# Refining a minibinder against a bacterial aldolase

The surface covered by the binder consisted mostly of loops, with a few strand residues among them, and mixed hydrophobic patches with charged side chains. It belonged to a putative bacterial 4-hydroxy-4-methyl-2-oxoglutarate aldolase.

Target sequence: MYLTEKVRKEFLKLPTGNIADNNNLVPNQGVMDTVIKPVDSKMKMIGRAFTAKCFPGDNLALHQAIYAAKPGDVLILDLHGYINAGHFGDIMATACKLHGLAGVVIDGSCRDAEDIKKLGFPVFSRGFNPSGTVKESLAQLDVPVRCGGIQIKPGDIIVGDCDGVVVIPKEYEDKVFEKALAKFNHEVEVIKKLEQGKTTLEIYGFDKIIKEKSTLETV

Starting minibinder, 87 residues: SEAEARRRITRRAQAAEERIHQEEDAWTRELEREFYRLLRDGGTEEAFRRNRRKNRELDREHRRQMAEVVRQHRAGLREARRAARRR

A model of the two together, with the target as the first chain:
């Protein structure tokens, strides 16, 4: 699949929940740890993973990774969940935006939340910490990493919204996208039925399931 | 020199980090094999539940180990700075 601007716009319409529901051949359906959230709930991103294995509390290699990634990529920063340093701030977010990156996922804490929110560049992290970093270590770039409890290979599709981040392995991307789009369109029709006065019990057949379970309990 | 001491301390921390990565990679492969075995055998719900639990345990332990490596690294850098001031 080529991530043209048209395809990217289609992906951005899909809730991460619809994607996850159709990502059933992937451990944890590709869903990152719940605490990985965007700096601002309005942030959305779609792109191919550019990965970096980094030393926690050190952001020298993070600066390098920004420019090793290609425009349109999502930068994946594996900092082993370290939350006692602000690894990524508004200067780095500005650099990412100007380089044309689609977003960043930090398996650790970031800082400068207000300025990043104003900038509007998508940044997802384990939270915020104002503490500084050291600049002593290099990283391994463009290699498999773990981020948010999910193994990520370079080139995997990364999708983020206010609910979190979902990883789509390259080998499943066409089928996952097709099914997620179909589910999204189906849910539009479900909402129309609800507006016409139908219940979720009627639409999904839950009333039958409830009746069956109630009968078994009396036997 | 201070610069030499800092390089030495950082290389030691990086070696410890690499050992943690190697263990993490090995466990990740084992958890994936278990996940796909259970999925293939038709135990879909159990495959997801067990894999989620074990990944949380793995991440918690390796996060704890890595935090200690970072603590020791920063303590070493502080000592190198203090030793340089005494010269």
């Amino acid at each position: 699949m080529y991530l043209t601007e048209k395809v990217r716009k289609e992906f951005l319409k899909l809730p991460t929940g619809n994607i996850a529901d159709n990502n059933n051949l992937v451990p944890n359906q590709g869903v990152m740890d719940t605490v990985i959230k965007p700096v601002d709930s309005k942030m959305k991103m779609i792109g191919r993973a550019f990965t970096a294995k980094c030393f926690p509390g050190d952001n020298l290699a993070l600066h390098q990774a920004i420019y090793a990634a290609k425009p349109g990529d999502v930068l994946i920063l594996d900092l082993h969940g370290y939350i006692n340093a602000g690894h990524f701030g508004d200067i780095m977010a500005t650099a990412c935006k100007l380089h044309g990156l689609a977003g960043v996922v930090i398996d650790g804490s970031c800082r400068d939340a207000e300025d990043i929110k104003k900038l509007g560049f998508p940044v997802f992290s384990r939270g915020f910490n104002p503490s500084g970093t050291v600049k002593e270590s290099l990283a391994q770039l463009d290699v498999p990493v773990r981020c948010g409890g999910i193994q990520i290979k370079p080139g995997d599709i990364i999708v983020g919204d206010c609910d979190g981040v979902v990883v789509i392995p390259k080998e499943y991307e066409d089928k996952v996208f097709e099914k997620a789009l179909a589910k999204f369109n189906h849910e539009v029709e479900v909402i129309k039925k609800l507006e016409q006065g139908k219940t979720t019990l009627e639409i999904y057949g839950f009333d039958k399931i409830i009746k069956e379970k109630s009968t078994l309990e009396t036997v | 020199s201070e610069a030499e001491a800092r390089r030495r301390i950082t290389r030691r921390a990086q070696a410890a980090e690499e050992r943690i990565h190697q263990e993490e990679d090995a466990w990740t492969r084992e958890l994936e094999r278990e996940f796909y075995r259970l999925l293939r055998d038709g135990g879909t719900e159990e495959a997801f539940r067990r894999n989620r639990r074990k990944n949380r345990e793995l991440d918690r332990e390796h996060r704890r180990q890595m935090a200690e490596v970072v603590r020791q690294h920063r303590a070493g850098l502080r000592e190198a700075r203090r030793a340089a001031r005494r010269r």

Two binder helices ran from target E136 and F55 at one end, past H80 and R146, to the target's N24–Q29 loop. Structures and outcomes alike were computed by comparing predicted complexes, not measured. Each candidate was built on, and compared with, the best design so far, called the baseline.

## 1. E24Q/N51S/R52E

Binder E24 formed a salt bridge with target R146, binder N51 grazed target P27 and N28, and binder R52 hydrogen-bonded to that N28. Taken together, the swaps appeared to disfavor predicted binding strongly and were dropped. Q24 had no steady contact, and S51 and E52 only brushed the loop. Losing polar contacts at separate sites probably hurt, though no swap was isolated.

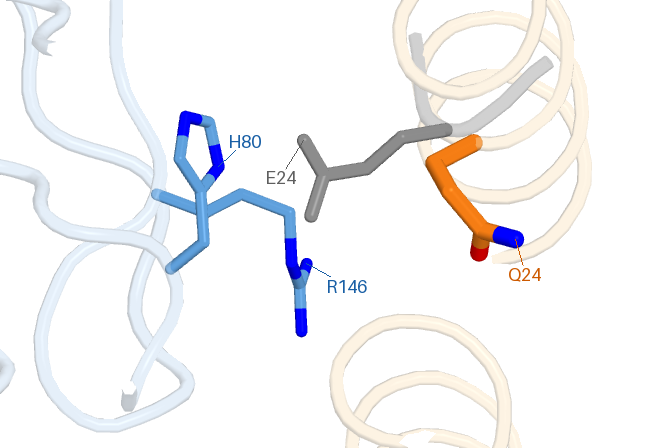
E24Q near target H80 and R146, with the old side chain gray, the new one orange and target residues blue. In every panel, a dashed line is a polar contact in that particular model; the text goes by what most predictions agree on, which may be fewer bonds.

## 2. Y36A/L39V

On helix 1, Y36 hydrogen-bonded to the backbone of target L25, which binder L39 grazed. The pair left predicted affinity about as it was, and the baseline stayed. Alanine gave up the hydrogen bond, and binder E24 lost its salt bridge, suggesting that neither was essential.

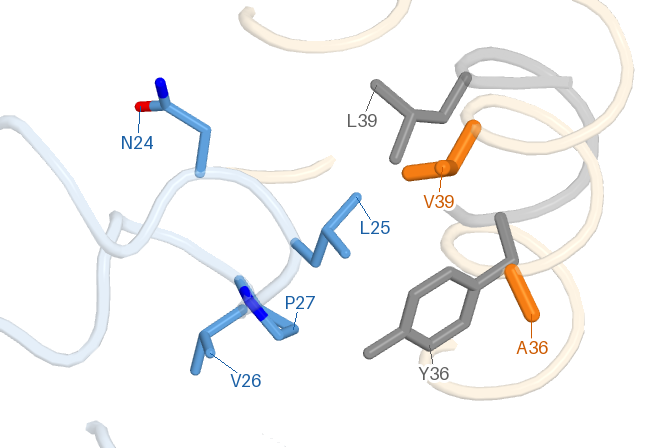
Y36A/L39V beside target N24, L25, V26 and P27.

## 3. N51Q

On helix 2, N51 lightly touched target P27 and N28. The variant's modelled grip neither tightened nor loosened, and it was set aside. The longer glutamine rested against P27 and hydrogen-bonded to the N28 backbone, but added contacts brought no clear benefit.

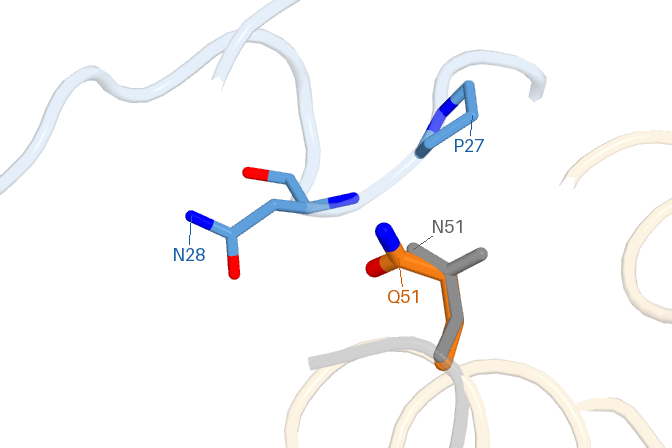
N51Q beside target P27 and N28.

## 4. Q14K/E17I/E24D

Along helix 1, Q14 grazed target S137 and L138, E17 lay against target F55, and E24 paired with target R146. This candidate was predicted to bind more loosely than the baseline and was dropped. D24 kept the salt bridge. K14 and I17 both met F55 while binder V69 and V70 lost it, so one helix may have displaced the other.

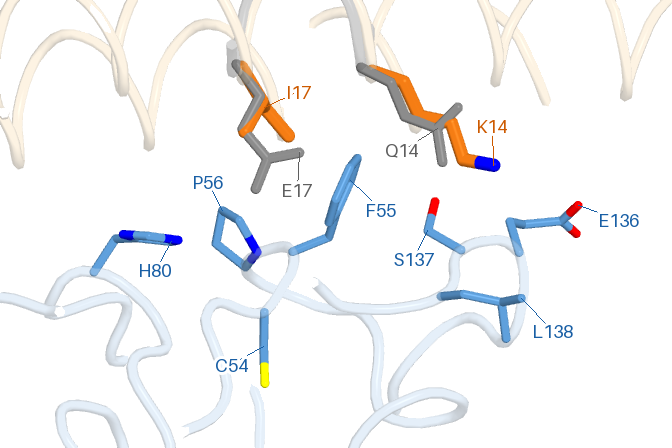
E17I and Q14K near target F55, P56, S137 and L138.

## 5. Q14Y

Binder Q14 only just reached target S137 and L138. Taken on its own, Q14Y appeared to disfavor computed binding and was rejected. Tyrosine merely brushed L138, and binder R74 lost its hydrogen bond to target G132. The bulky ring perhaps disturbed the fit without gaining useful packing.

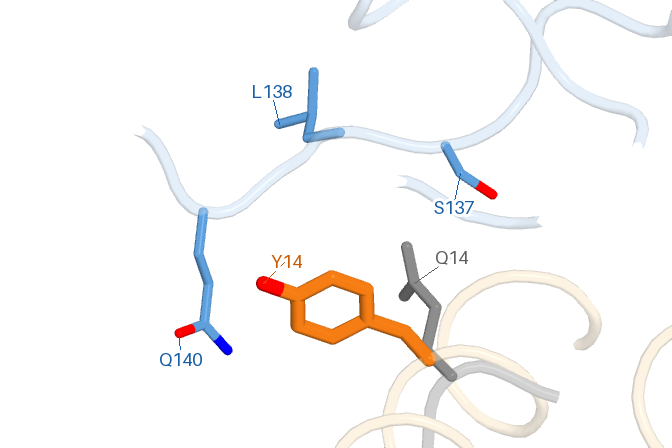
Q14Y near target S137, L138 and Q140.

## 6. E32Q/D59T/L77V

Binder E32 grazed target Q151, binder D59 formed a salt bridge with target R146, and binder L77 leaned on target E136. The swaps greatly weakened predicted affinity and were discarded. Q32 remained peripheral, neutral T59 could not pair with the arginine's charge, and the shorter V77 lost contact. The missing salt bridge was a plausible but unproven cause.

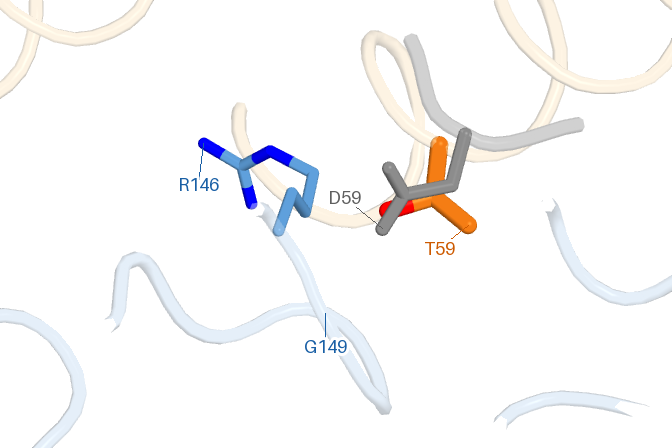
D59T beside target R146 and G149.

## 7. E24Y/M66L

Binder E24 paired with target R146 but lay near the target's acidic D78, while binder M66 covered target P56 and H80. The modelled grip hardly changed, so the baseline stood. Y24 packed against R146 and hydrogen-bonded to it, and L66 kept only H80. Relief of charge repulsion may have offset the losses.

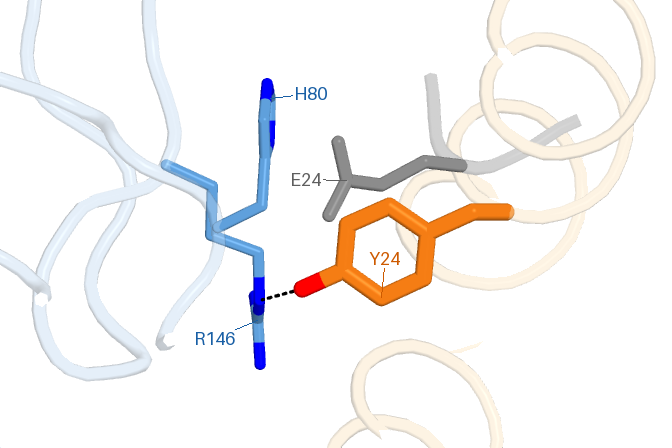
E24Y near target H80 and R146.

## 8. N55D/H73Y/L77Y

On helix 2, N55 hydrogen-bonded to target R146, H73 touched target F55 and E136, and L77 also met E136. The candidate was predicted to be far looser than the baseline and was abandoned. It could not be placed reliably on the target, leaving no contacts to explain the result.

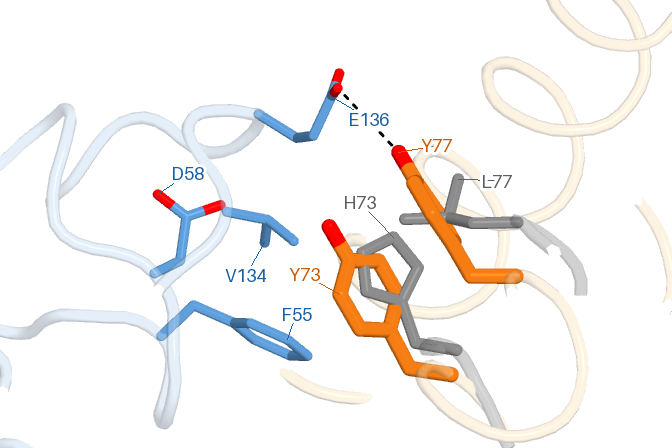
H73Y and L77Y with target F55, D58, V134 and E136.

## 9. F35Y

On helix 1, F35 rested against target V26 and P27. By itself, F35Y appeared to disfavor predicted binding and was not kept. Tyrosine preserved the packing and hydrogen-bonded to the backbone of target N24, but binder F48 lost contact with target N28. Accommodating the hydroxyl may have cost more than its bond returned.

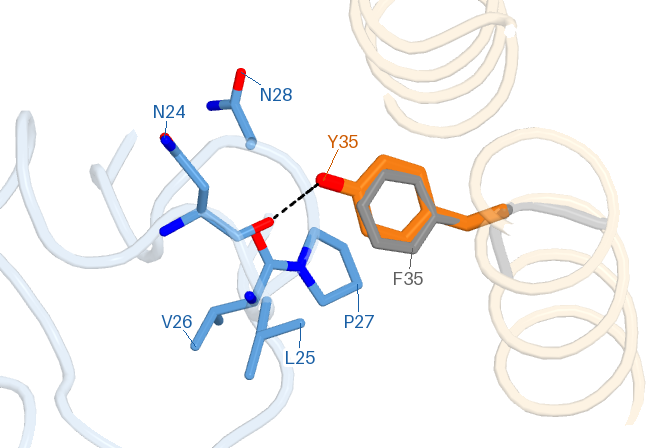
F35Y against the target loop from N24 to N28.

## 10. R6V

Near the binder's amino terminus, R6 formed a salt bridge with target E136. The swap left expected affinity much as it was and was not adopted. Valine scarcely reached E136, and binder L77 also lost that contact. The bridge probably contributed little, as is common for ion pairs exposed to water.

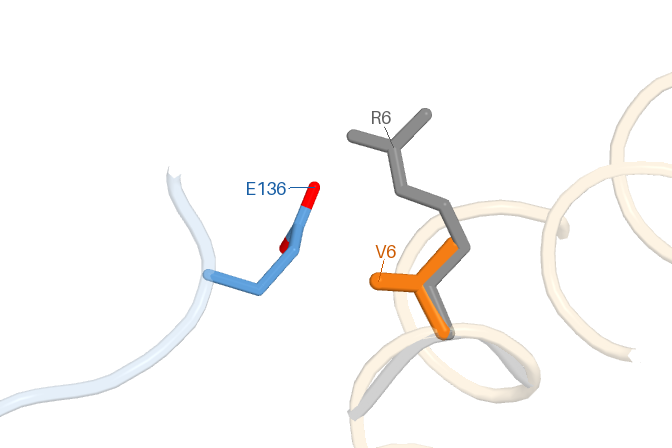
R6V beside target E136.

## 11. R6P/A13S/A67D

Binder R6 paired with target E136, binder A13 touched target F55, and binder A67 had no steady partner. The predicted grip loosened, and the baseline remained. P6 lost contact, S13 kept F55, and D67 grazed target Y82. Binder H73, R74 and L77 also lost contacts, possibly because proline, a helix breaker, unsettled that end of the binder.

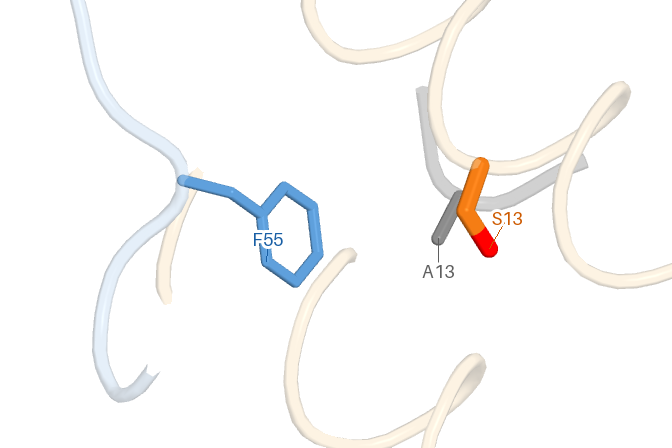
A13S beside target F55.

## 12. H62S

On helix 2, H62 had no steady contact with the target. The H62S variant was predicted to bind more tightly and became the baseline. Serine only brushed target H80, but neighboring binder R63 gained a salt bridge with target D107, while binder E24 lost its own with target R146. The benefit was probably indirect, with the smaller side chain letting its surroundings settle differently.

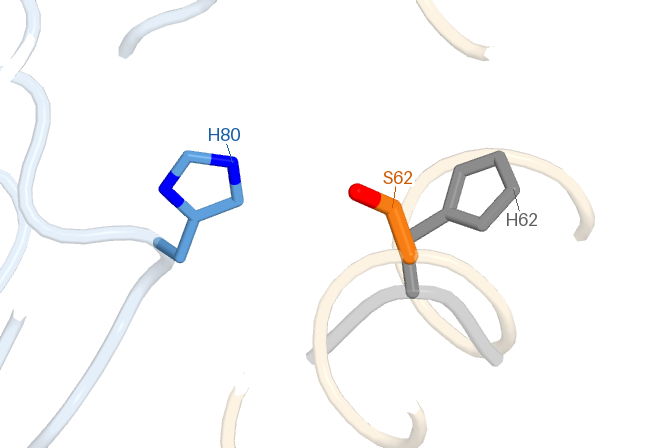
H62S beside target H80.

## 13. A13G/H21D/R63N

Binder A13 touched target F55, and binder H21 touched target K53. Binder R63 formed salt bridges with target D33 and D107 and lay against target H80 and G81, close to the target's positive R126. Together, the swaps appeared to favor predicted binding, and all were carried forward.

G13 barely reached F55, which binder M66 now contacted. D21 kept K53 and hydrogen-bonded to H80, while N63 bonded to both the side chain and backbone of H80. This network, along with less repulsion from R126, may have outweighed the lost salt bridges, although no single swap could be credited.

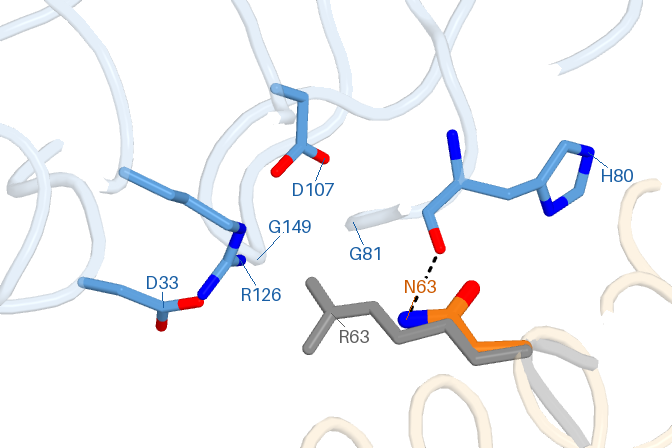
R63N among target D33, H80, G81, D107 and R126.

## 14. E32A/F35Y/N63E

Binder E32 grazed target Q151, binder F35 covered target V26 and P27, and binder N63 held target H80. The swaps sharply weakened predicted affinity and were dropped. A32 made no steady contact, and Y35 kept only V26. E63 left H80 to pair with target R126, near the target's like-charged D33. Losing the H80 bonds probably added to the penalty already seen for F35Y alone.

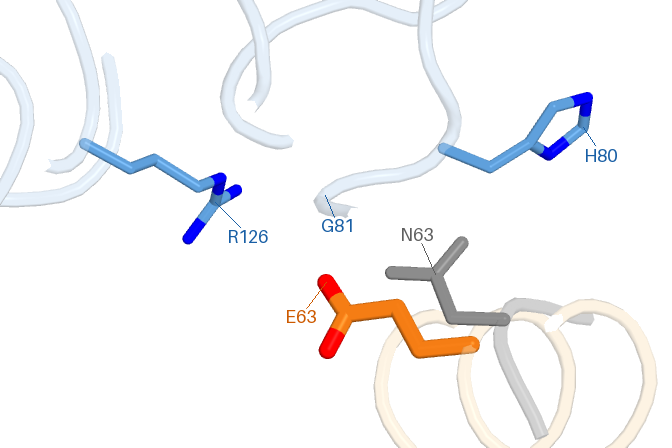
N63E near target H80, G81 and R126.

## 15. E24K/N63L

Binder E24 lay against target R146 near D78, and binder N63 hydrogen-bonded to target H80. The modelled grip loosened, and the pair was rejected. K24 formed a salt bridge with D78, while L63 shifted onto target G81 and Y82. Leucine's side chain cannot hydrogen-bond, so the loss of H80 again offered a likely explanation.

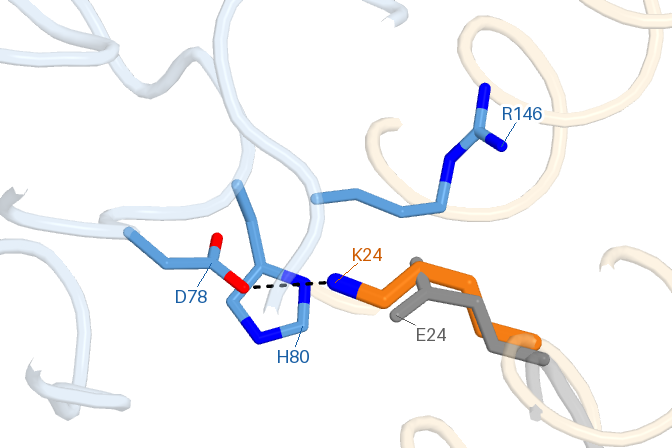
E24K near target D78, H80 and R146.

## 16. R74Q

On helix 2, R74 hydrogen-bonded to the backbones of target G57 and G132. The variant was predicted to be on par with the baseline, which was retained. Glutamine only skimmed target Y82, while binder Q14 settled against target S137. The arginine's bonds were apparently dispensable or compensated.

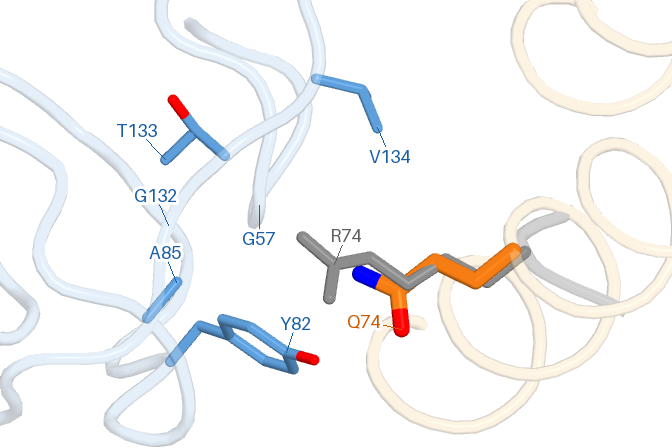
R74Q near target G57, Y82 and G132.

## 17. E17Q/N51H

Binder E17 lay against target F55, and binder N51 grazed target P27 and N28. As a pair, the swaps appeared to favor computed binding and entered the baseline. Q17 kept F55 and hydrogen-bonded to the backbone of target C54, while H51 packed against P27. Binder N55 gained a bond to the backbone of target G149, though binder D25 lost its bridge to target K53. A neutral amide may have suited the aromatic patch better than a carboxylate, but neither swap was tested alone.

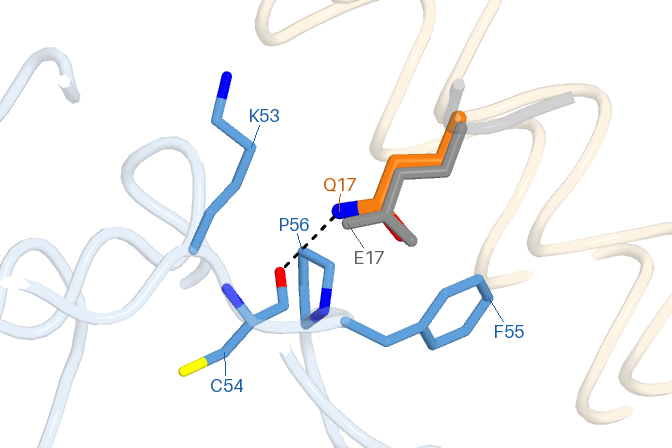
E17Q beside target K53, C54, F55 and P56.

## 18. E32K

On helix 1, E32 made only glancing contact with target Q151. Reversing its charge left predicted affinity about the same, and the swap was not kept. Lysine hydrogen-bonded to Q151, perhaps merely replacing a bond to water.

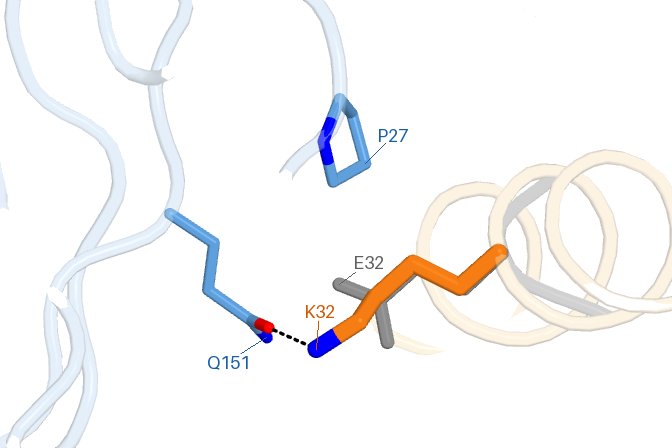
E32K near target P27 and Q151.

## The resulting design

Candidate 17 was the best overall, carrying A13G/E17Q/H21D/N51H/H62S/R63N. It was predicted to bind far better than the starting design, with a confidently modelled interface.

Final sequence: SEAEARRRITRRGQAAQERIDQEEDAWTRELEREFYRLLRDGGTEEAFRRHRRKNRELDRESNRQMAEVVRQHRAGLREARRAARRR

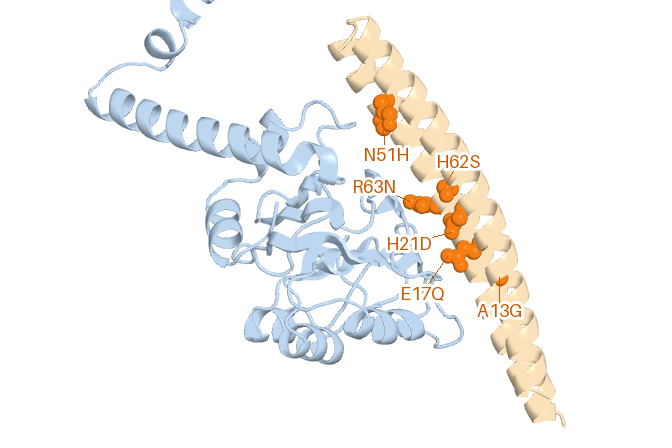
The final complex, with the target pale blue, the binder pale orange and side chains that differ from the start as orange spheres.

## What the target wanted from a binder

Around target H80, the predictions favored compact polar side chains: serine at binder position 62, the only swap to help alone, and hydrogen-bonding D21 and N63. Target F55 was covered by binder Q17, M66, V69, V70 and H73, suggesting a preference for uncharged packing partners. The target's N24–Q29 loop took the rings of binder F35, F48 and H51, and target R146 was held by polar T28 and N55 and acidic D59 on the binder.

The predictions disfavored tyrosine at binder positions 14 and 35. They also disfavored combinations that replaced binder R52, N55, D59 or N63, or put proline in helix 1, although individual blame remained uncertain. Binder positions 6, 32, 36, 39 and 74 each tolerated a substitution, and an added hydrogen bond or salt bridge did not by itself ensure tighter predicted binding.